# Editing a nanobody against a cupin protein

A phenylalanine flanked by two glycines stands out in a loop of the target, a quercetin dioxygenase-like cupin family protein from Pseudomonadota.

Target sequence: MTDRQNPLPWVETGGGVSRRVLSHSPEVMLVEFRFGPDGFGAPHHHPHIQATYVREGRFEFTIDGVAHVISAGDTLIVPSNAVHSCRALEPGTLIDVFTPRRDDFL

The binder is a 120-residue nanobody that starts as: QLQLVESGGGLVQAGGSMRLSCAASGTIDDLLVGWHRQAPGKQRELVARIIEEYTEYDDSVKGRFTISRDNTKNTVYLQMNSLKVEDTAVYYCAAEKVTWFGGEAAKTYWGQGTQVTVSS

Both the structures and the binding outcomes are computed predictions, not measurements. Numbering runs sequentially along each chain and follows no antibody scheme. Each variant is made from, and compared with, the best design so far, called the reference.

## Variant 1: E104W

What does E104W, in the binder's CDR3 loop, do to binding?

Result: It impairs predicted binding. A large aromatic replaces an acid, but neither the start nor this variant has a reliable placement on the target, so contacts cannot explain the drop.

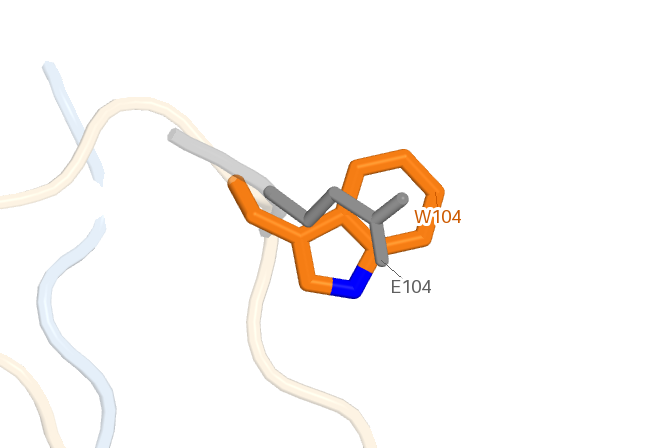
E104W, with the old binder laid onto the new pose, the old side chain gray and the new orange; target residues, blue elsewhere, are too distant to draw. Here and below, any dashes link polar atoms that lie close in one sampled model; some don't hold up in repeat predictions, and the text doesn't count them.

## Variant 2: R49Y

Does the nanobody bind better with R49Y in CDR2?

Result: No, it is predicted to bind worse. The edit trades a positive charge for a phenol ring, and the pose remains uncertain.

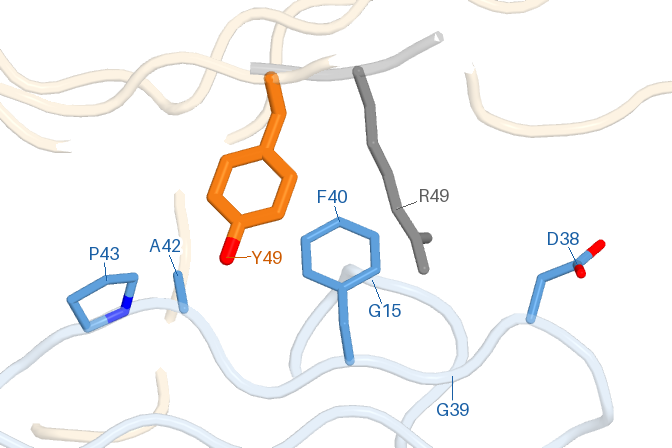
R49Y with target D38, G39 and F40.

## Variant 3: E96T and E104M

Do E96T and E104M bring about stronger binding?

Result: No, modelled binding weakens. CDR3 loses two negative charges at once, and neither edit can be blamed alone. The pose is still unresolved.

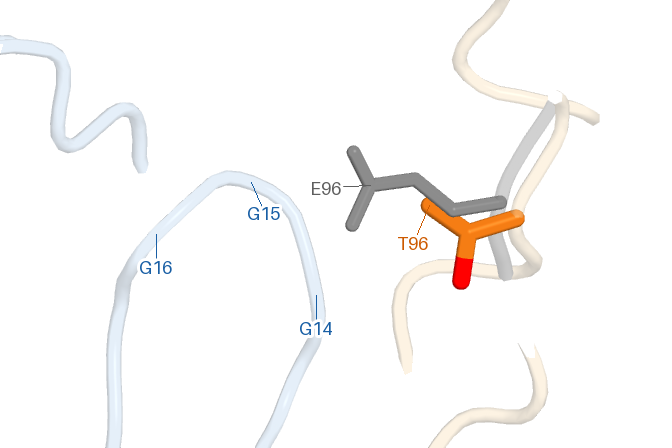
E96T with target G14, G15 and G16.

## Variant 4: E56H and G103S

Do E56H in CDR2 and G103S in CDR3 improve affinity?

Result: No, predicted affinity is about steady. Swapping an acid for histidine and a flexible glycine for serine yields no dependable pose, and neither edit is kept.

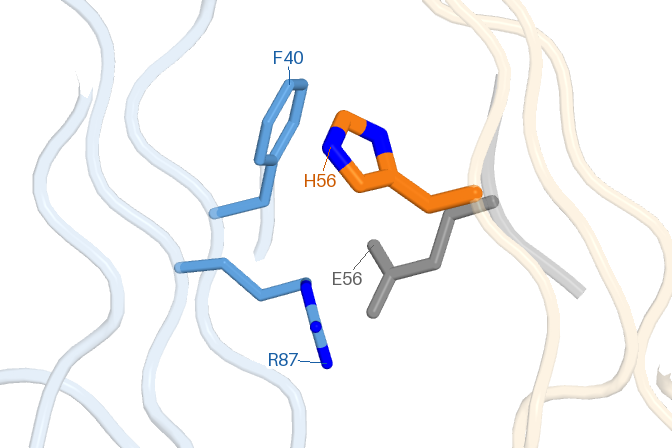
E56H with target F40 and R87.

## Variant 5: W100R

Would W100R make binding weaker or stronger?

Result: Weaker, by prediction. A flexible cation replaces a broad aromatic ring in CDR3, with no trustworthy contacts to interpret.

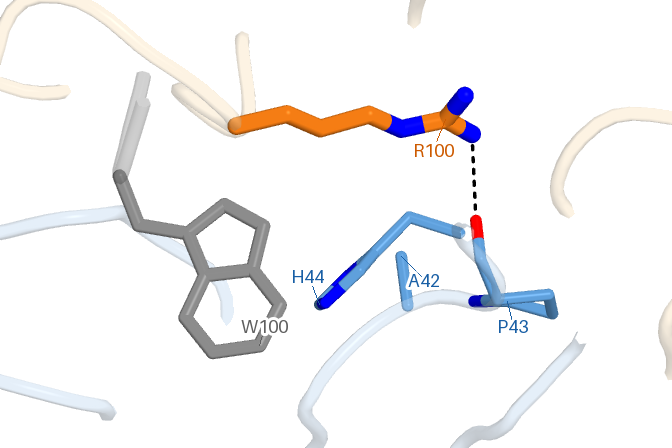
W100R with target A42, P43 and H44, the old binder laid onto the new pose.

## Variant 6: K97L and W100I

What do K97L and W100I do to binding?

Result: They impair computed binding. Both CDR3 positions become aliphatic, but the uncertain pose leaves the cause open. The start remains the reference.

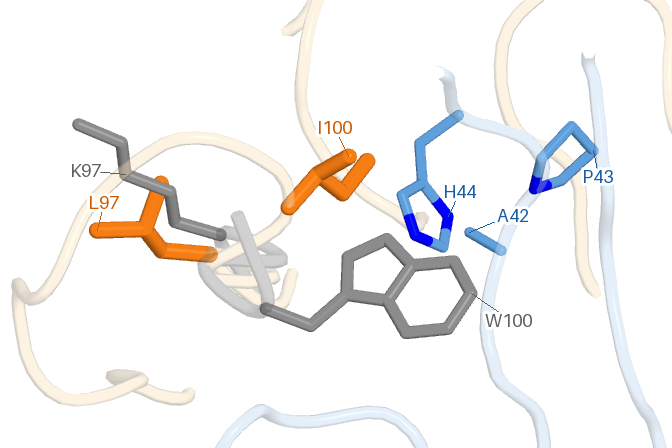
W100I and K97L with target A42, P43 and H44, the old binder laid onto the new pose.

## Variant 7: E56D

Does the nanobody bind better with E56D in CDR2?

Result: Yes, it is predicted to bind better. A credible pose emerges, in which binder D56 forms a salt bridge with R87 on a target strand. Aspartate keeps glutamate's charge but is one methylene shorter, so the gain may come from better placement of the acid. This variant becomes the reference.

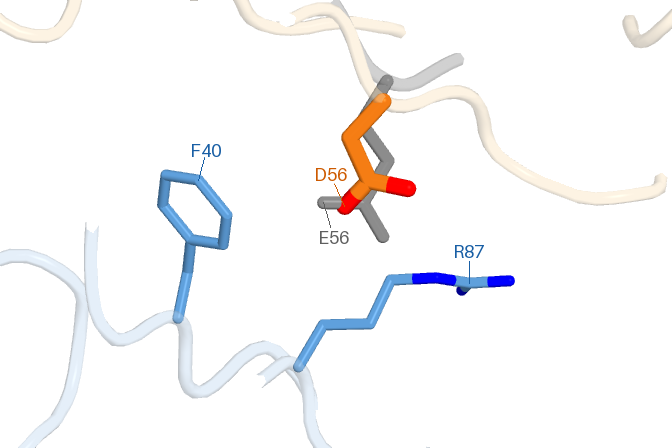
E56D with target F40 and R87.

## Variant 8: Y54R

Does Y54R in CDR2 bring about stronger binding?

Result: No, predicted binding weakens sharply. Binder Y54 rests against target F40 and P43, whereas arginine leaves the pose uncertain. A ring probably suits these nonpolar loop residues better than a charged chain does.

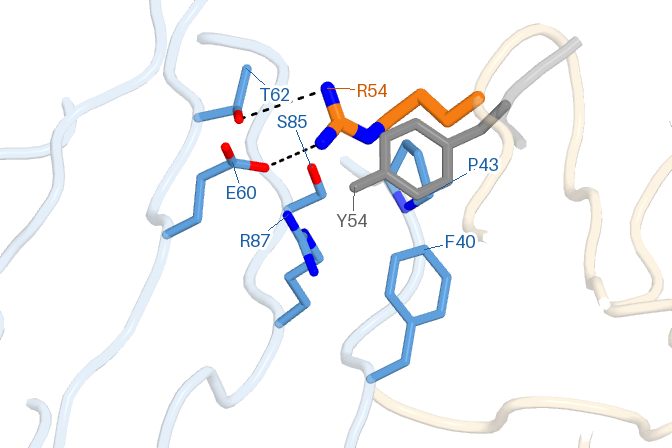
Y54R with target F40, P43 and R87.

## Variant 9: D56T

Does D56T improve affinity?

Result: No, computed affinity drops. The salt bridge disappears, and threonine only grazes target F40 and R87. Given the earlier glutamate, this suggests that the position needs both a short side chain and a negative charge.

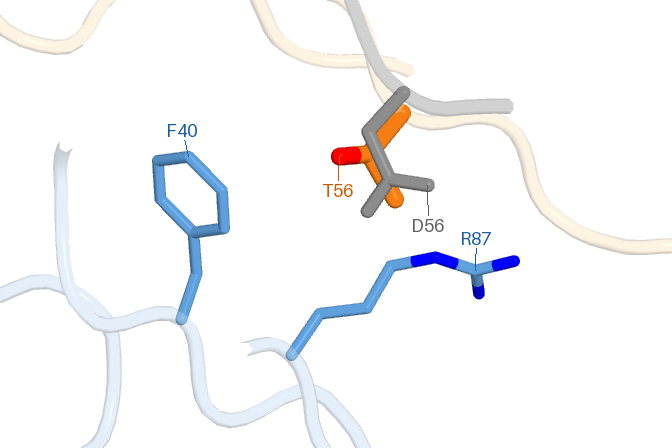
D56T with target F40 and R87.

## Variant 10: L32Y and W100Q

Would L32Y in CDR1 with W100Q in CDR3 make binding weaker or stronger?

Result: Much weaker, by prediction. In the reference, binder L32 lies against target F40, while binder W100 meets target F33 and G41 and hydrogen-bonds through its backbone to target R19. The variant has no reliable pose. Crowding by tyrosine or loss of tryptophan's nonpolar surface could be responsible.

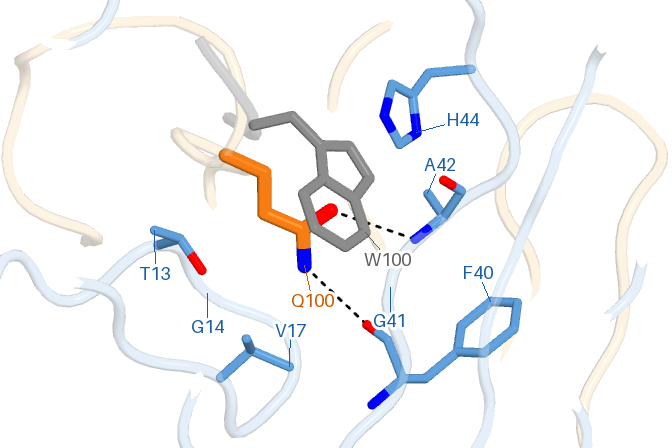
W100Q with target T13, G41, A42 and H44.

## Variant 11: K97N and G103S

What do the CDR3 edits K97N and G103S do to binding?

Result: They enhance predicted binding. Binder K97 brushes target T13 and G14, and N97 brushes only T13. Binder G103 skims target V11, whereas S103 makes a backbone-to-backbone hydrogen bond with D104 in a target helix.

The backbones of binder T99, W100 and G102 also gain hydrogen bonds, to target R19, R102 and D104 respectively. The loop appears to seat better, though this comparison cannot credit either edit alone. Both join E56D in the reference.

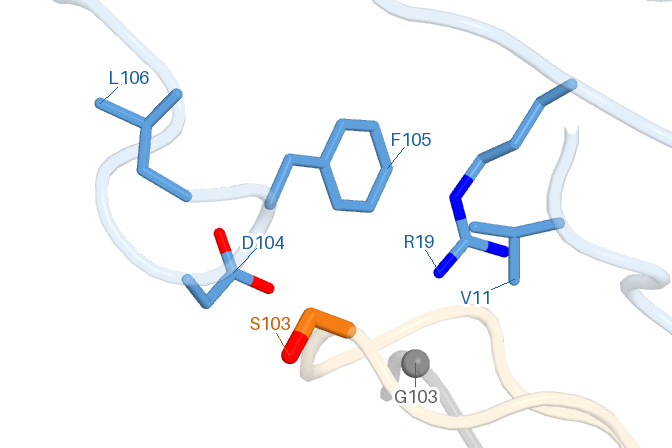
G103S with target V11, R19 and D104.

## Variant 12: A105S

Does the nanobody bind better with A105S in CDR3?

Result: Yes, modelled binding is better. Binder A105 has only glancing contact with target V11 and E12. Serine settles against E12 and hydrogen-bonds to its backbone. The added hydroxyl probably gives this target strand a polar partner with little extra bulk. A105S is carried forward.

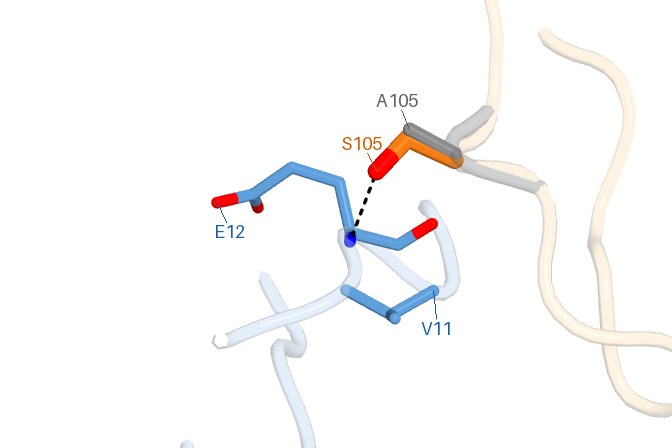
A105S with target V11 and E12.

## Variant 13: E96Y

Does E96Y in CDR3 bring about stronger binding?

Result: No, predicted binding weakens greatly. Binder E96 fits against target G14 and hydrogen-bonds to the backbone of G15. Tyrosine merely brushes G15, and the bond between binder S103 and target D104 also goes. The ring may fit this glycine loop poorly and shift CDR3.

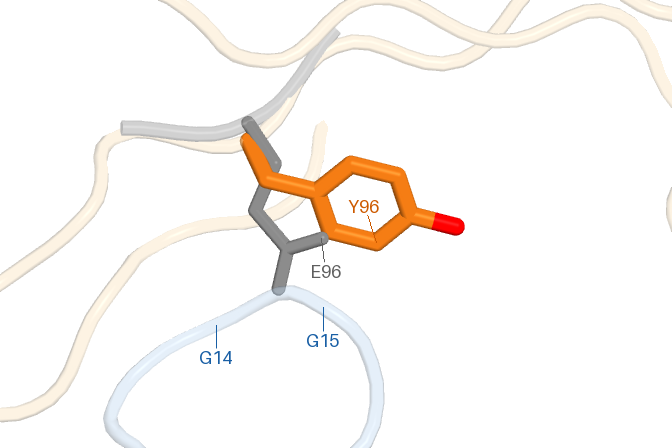
E96Y with target G14 and G15.

## Variant 14: S103G

Does S103G, which restores the original glycine, improve affinity?

Result: No, predicted affinity drops steeply. Glycine makes only faint contact with target V11, R19 and D104. Binder positions 102 and 103 lose their backbone bonds to target D104, and binder W100 loses its hydrogen bond to target H44. New packing of binder A106 against target T13 does not compensate.

This isolates the value of S103 in the current reference. Because its bond uses the backbone, serine probably helps by restricting the loop's shape. That benefit may depend on context, since G103S with E56H gives no gain.

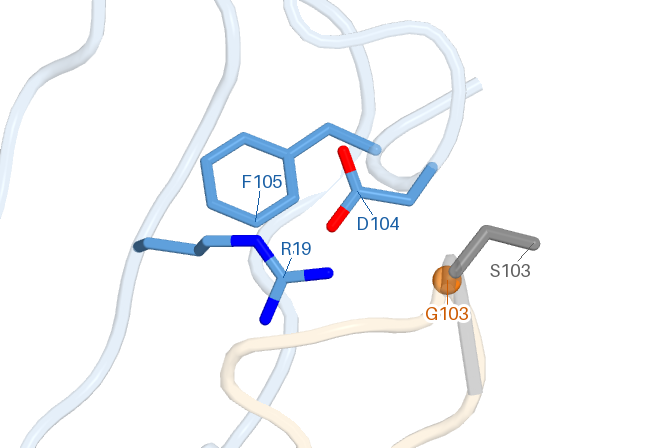
S103G with target R19, D104 and F105.

## Variant 15: R49Y

Would R49Y, made in the current reference, give weaker or stronger binding?

Result: Far weaker, by prediction. Binder R49 hydrogen-bonds to the backbone of target D38 and lies against target F40; with tyrosine, the pose becomes unreliable. Arginine's long chain and hydrogen-bond donors plausibly serve both roles, and tyrosine fares worse in both backgrounds tried.

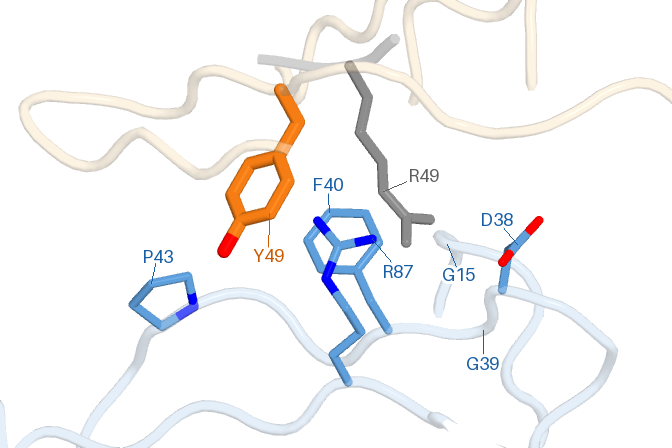
R49Y with target D38, F40 and R87.

## Variant 16: W100N

What does W100N in CDR3 do to binding?

Result: It severely impairs predicted binding. Binder W100 nestles among target T13, F33, G41, A42 and H44, hydrogen-bonding to H44 and the A42 backbone. Asparagine retains only the H44 packing and a backbone bond to target R102.

Binder T99 and S103 also lose their backbone bonds to target R19 and D104 respectively, although binder A106 gains contact with target T13. Tryptophan's combination of a broad surface and a hydrogen-bond donor seems hard to replace, as every variant lacking it fares worse.

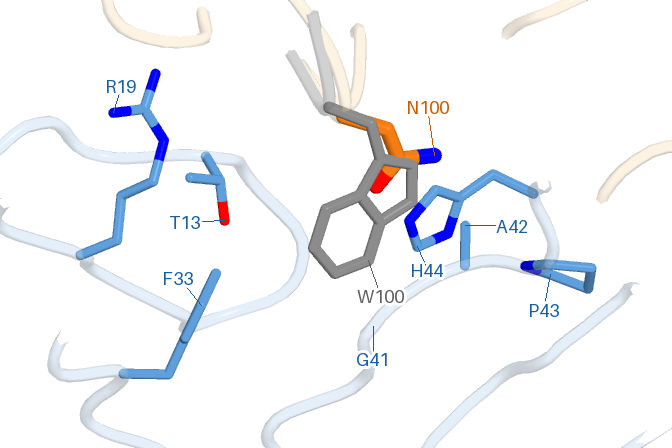
W100N with target T13, F33, A42 and H44.

## The final design

The best design is variant 12, carrying E56D, K97N, G103S and A105S: QLQLVESGGGLVQAGGSMRLSCAASGTIDDLLVGWHRQAPGKQRELVARIIEEYTDYDDSVKGRFTISRDNTKNTVYLQMNSLKVEDTAVYYCAAENVTWFGSESAKTYWGQGTQVTVSS

It is predicted to bind far better than the start, with moderate confidence in the modelled interface.

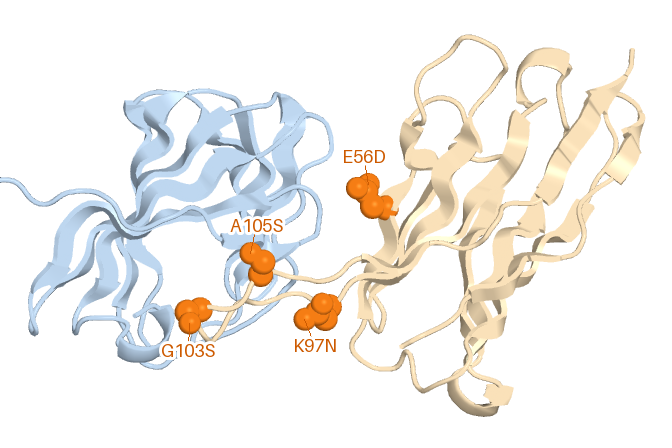
The whole final complex, with the target pale blue, the binder pale orange and side chains that differ from the start as orange spheres.

## What this target wants from a binder

The predictions favor nonpolar cover for the target loop around F40. Binder L32 and R49 meet target F40, binder I51 and V98 meet target A42, and the ring of binder Y54 meets target P43. Target D38 takes a backbone hydrogen bond from binder R49 and packing from framework L46. A short acid is favored at binder position 56, although its salt bridge is not among the final model's contacts.

In CDR3, the predictions favor glutamate at 96 beside the target's glycine loop, tryptophan at 100 as the anchor, and serines at 103 and 105. Backbone hydrogen bonds carry much of the rest, tying binder T99, W100, G102, S103 and A106 to target E12, T13, R19, R102 and D104. The separate value of binder N97 is untested.

The predictions argue against tyrosine at binder positions 49 or 96, arginine at 54, threonine at 56, glycine at 103, and giving up the tryptophan at 100.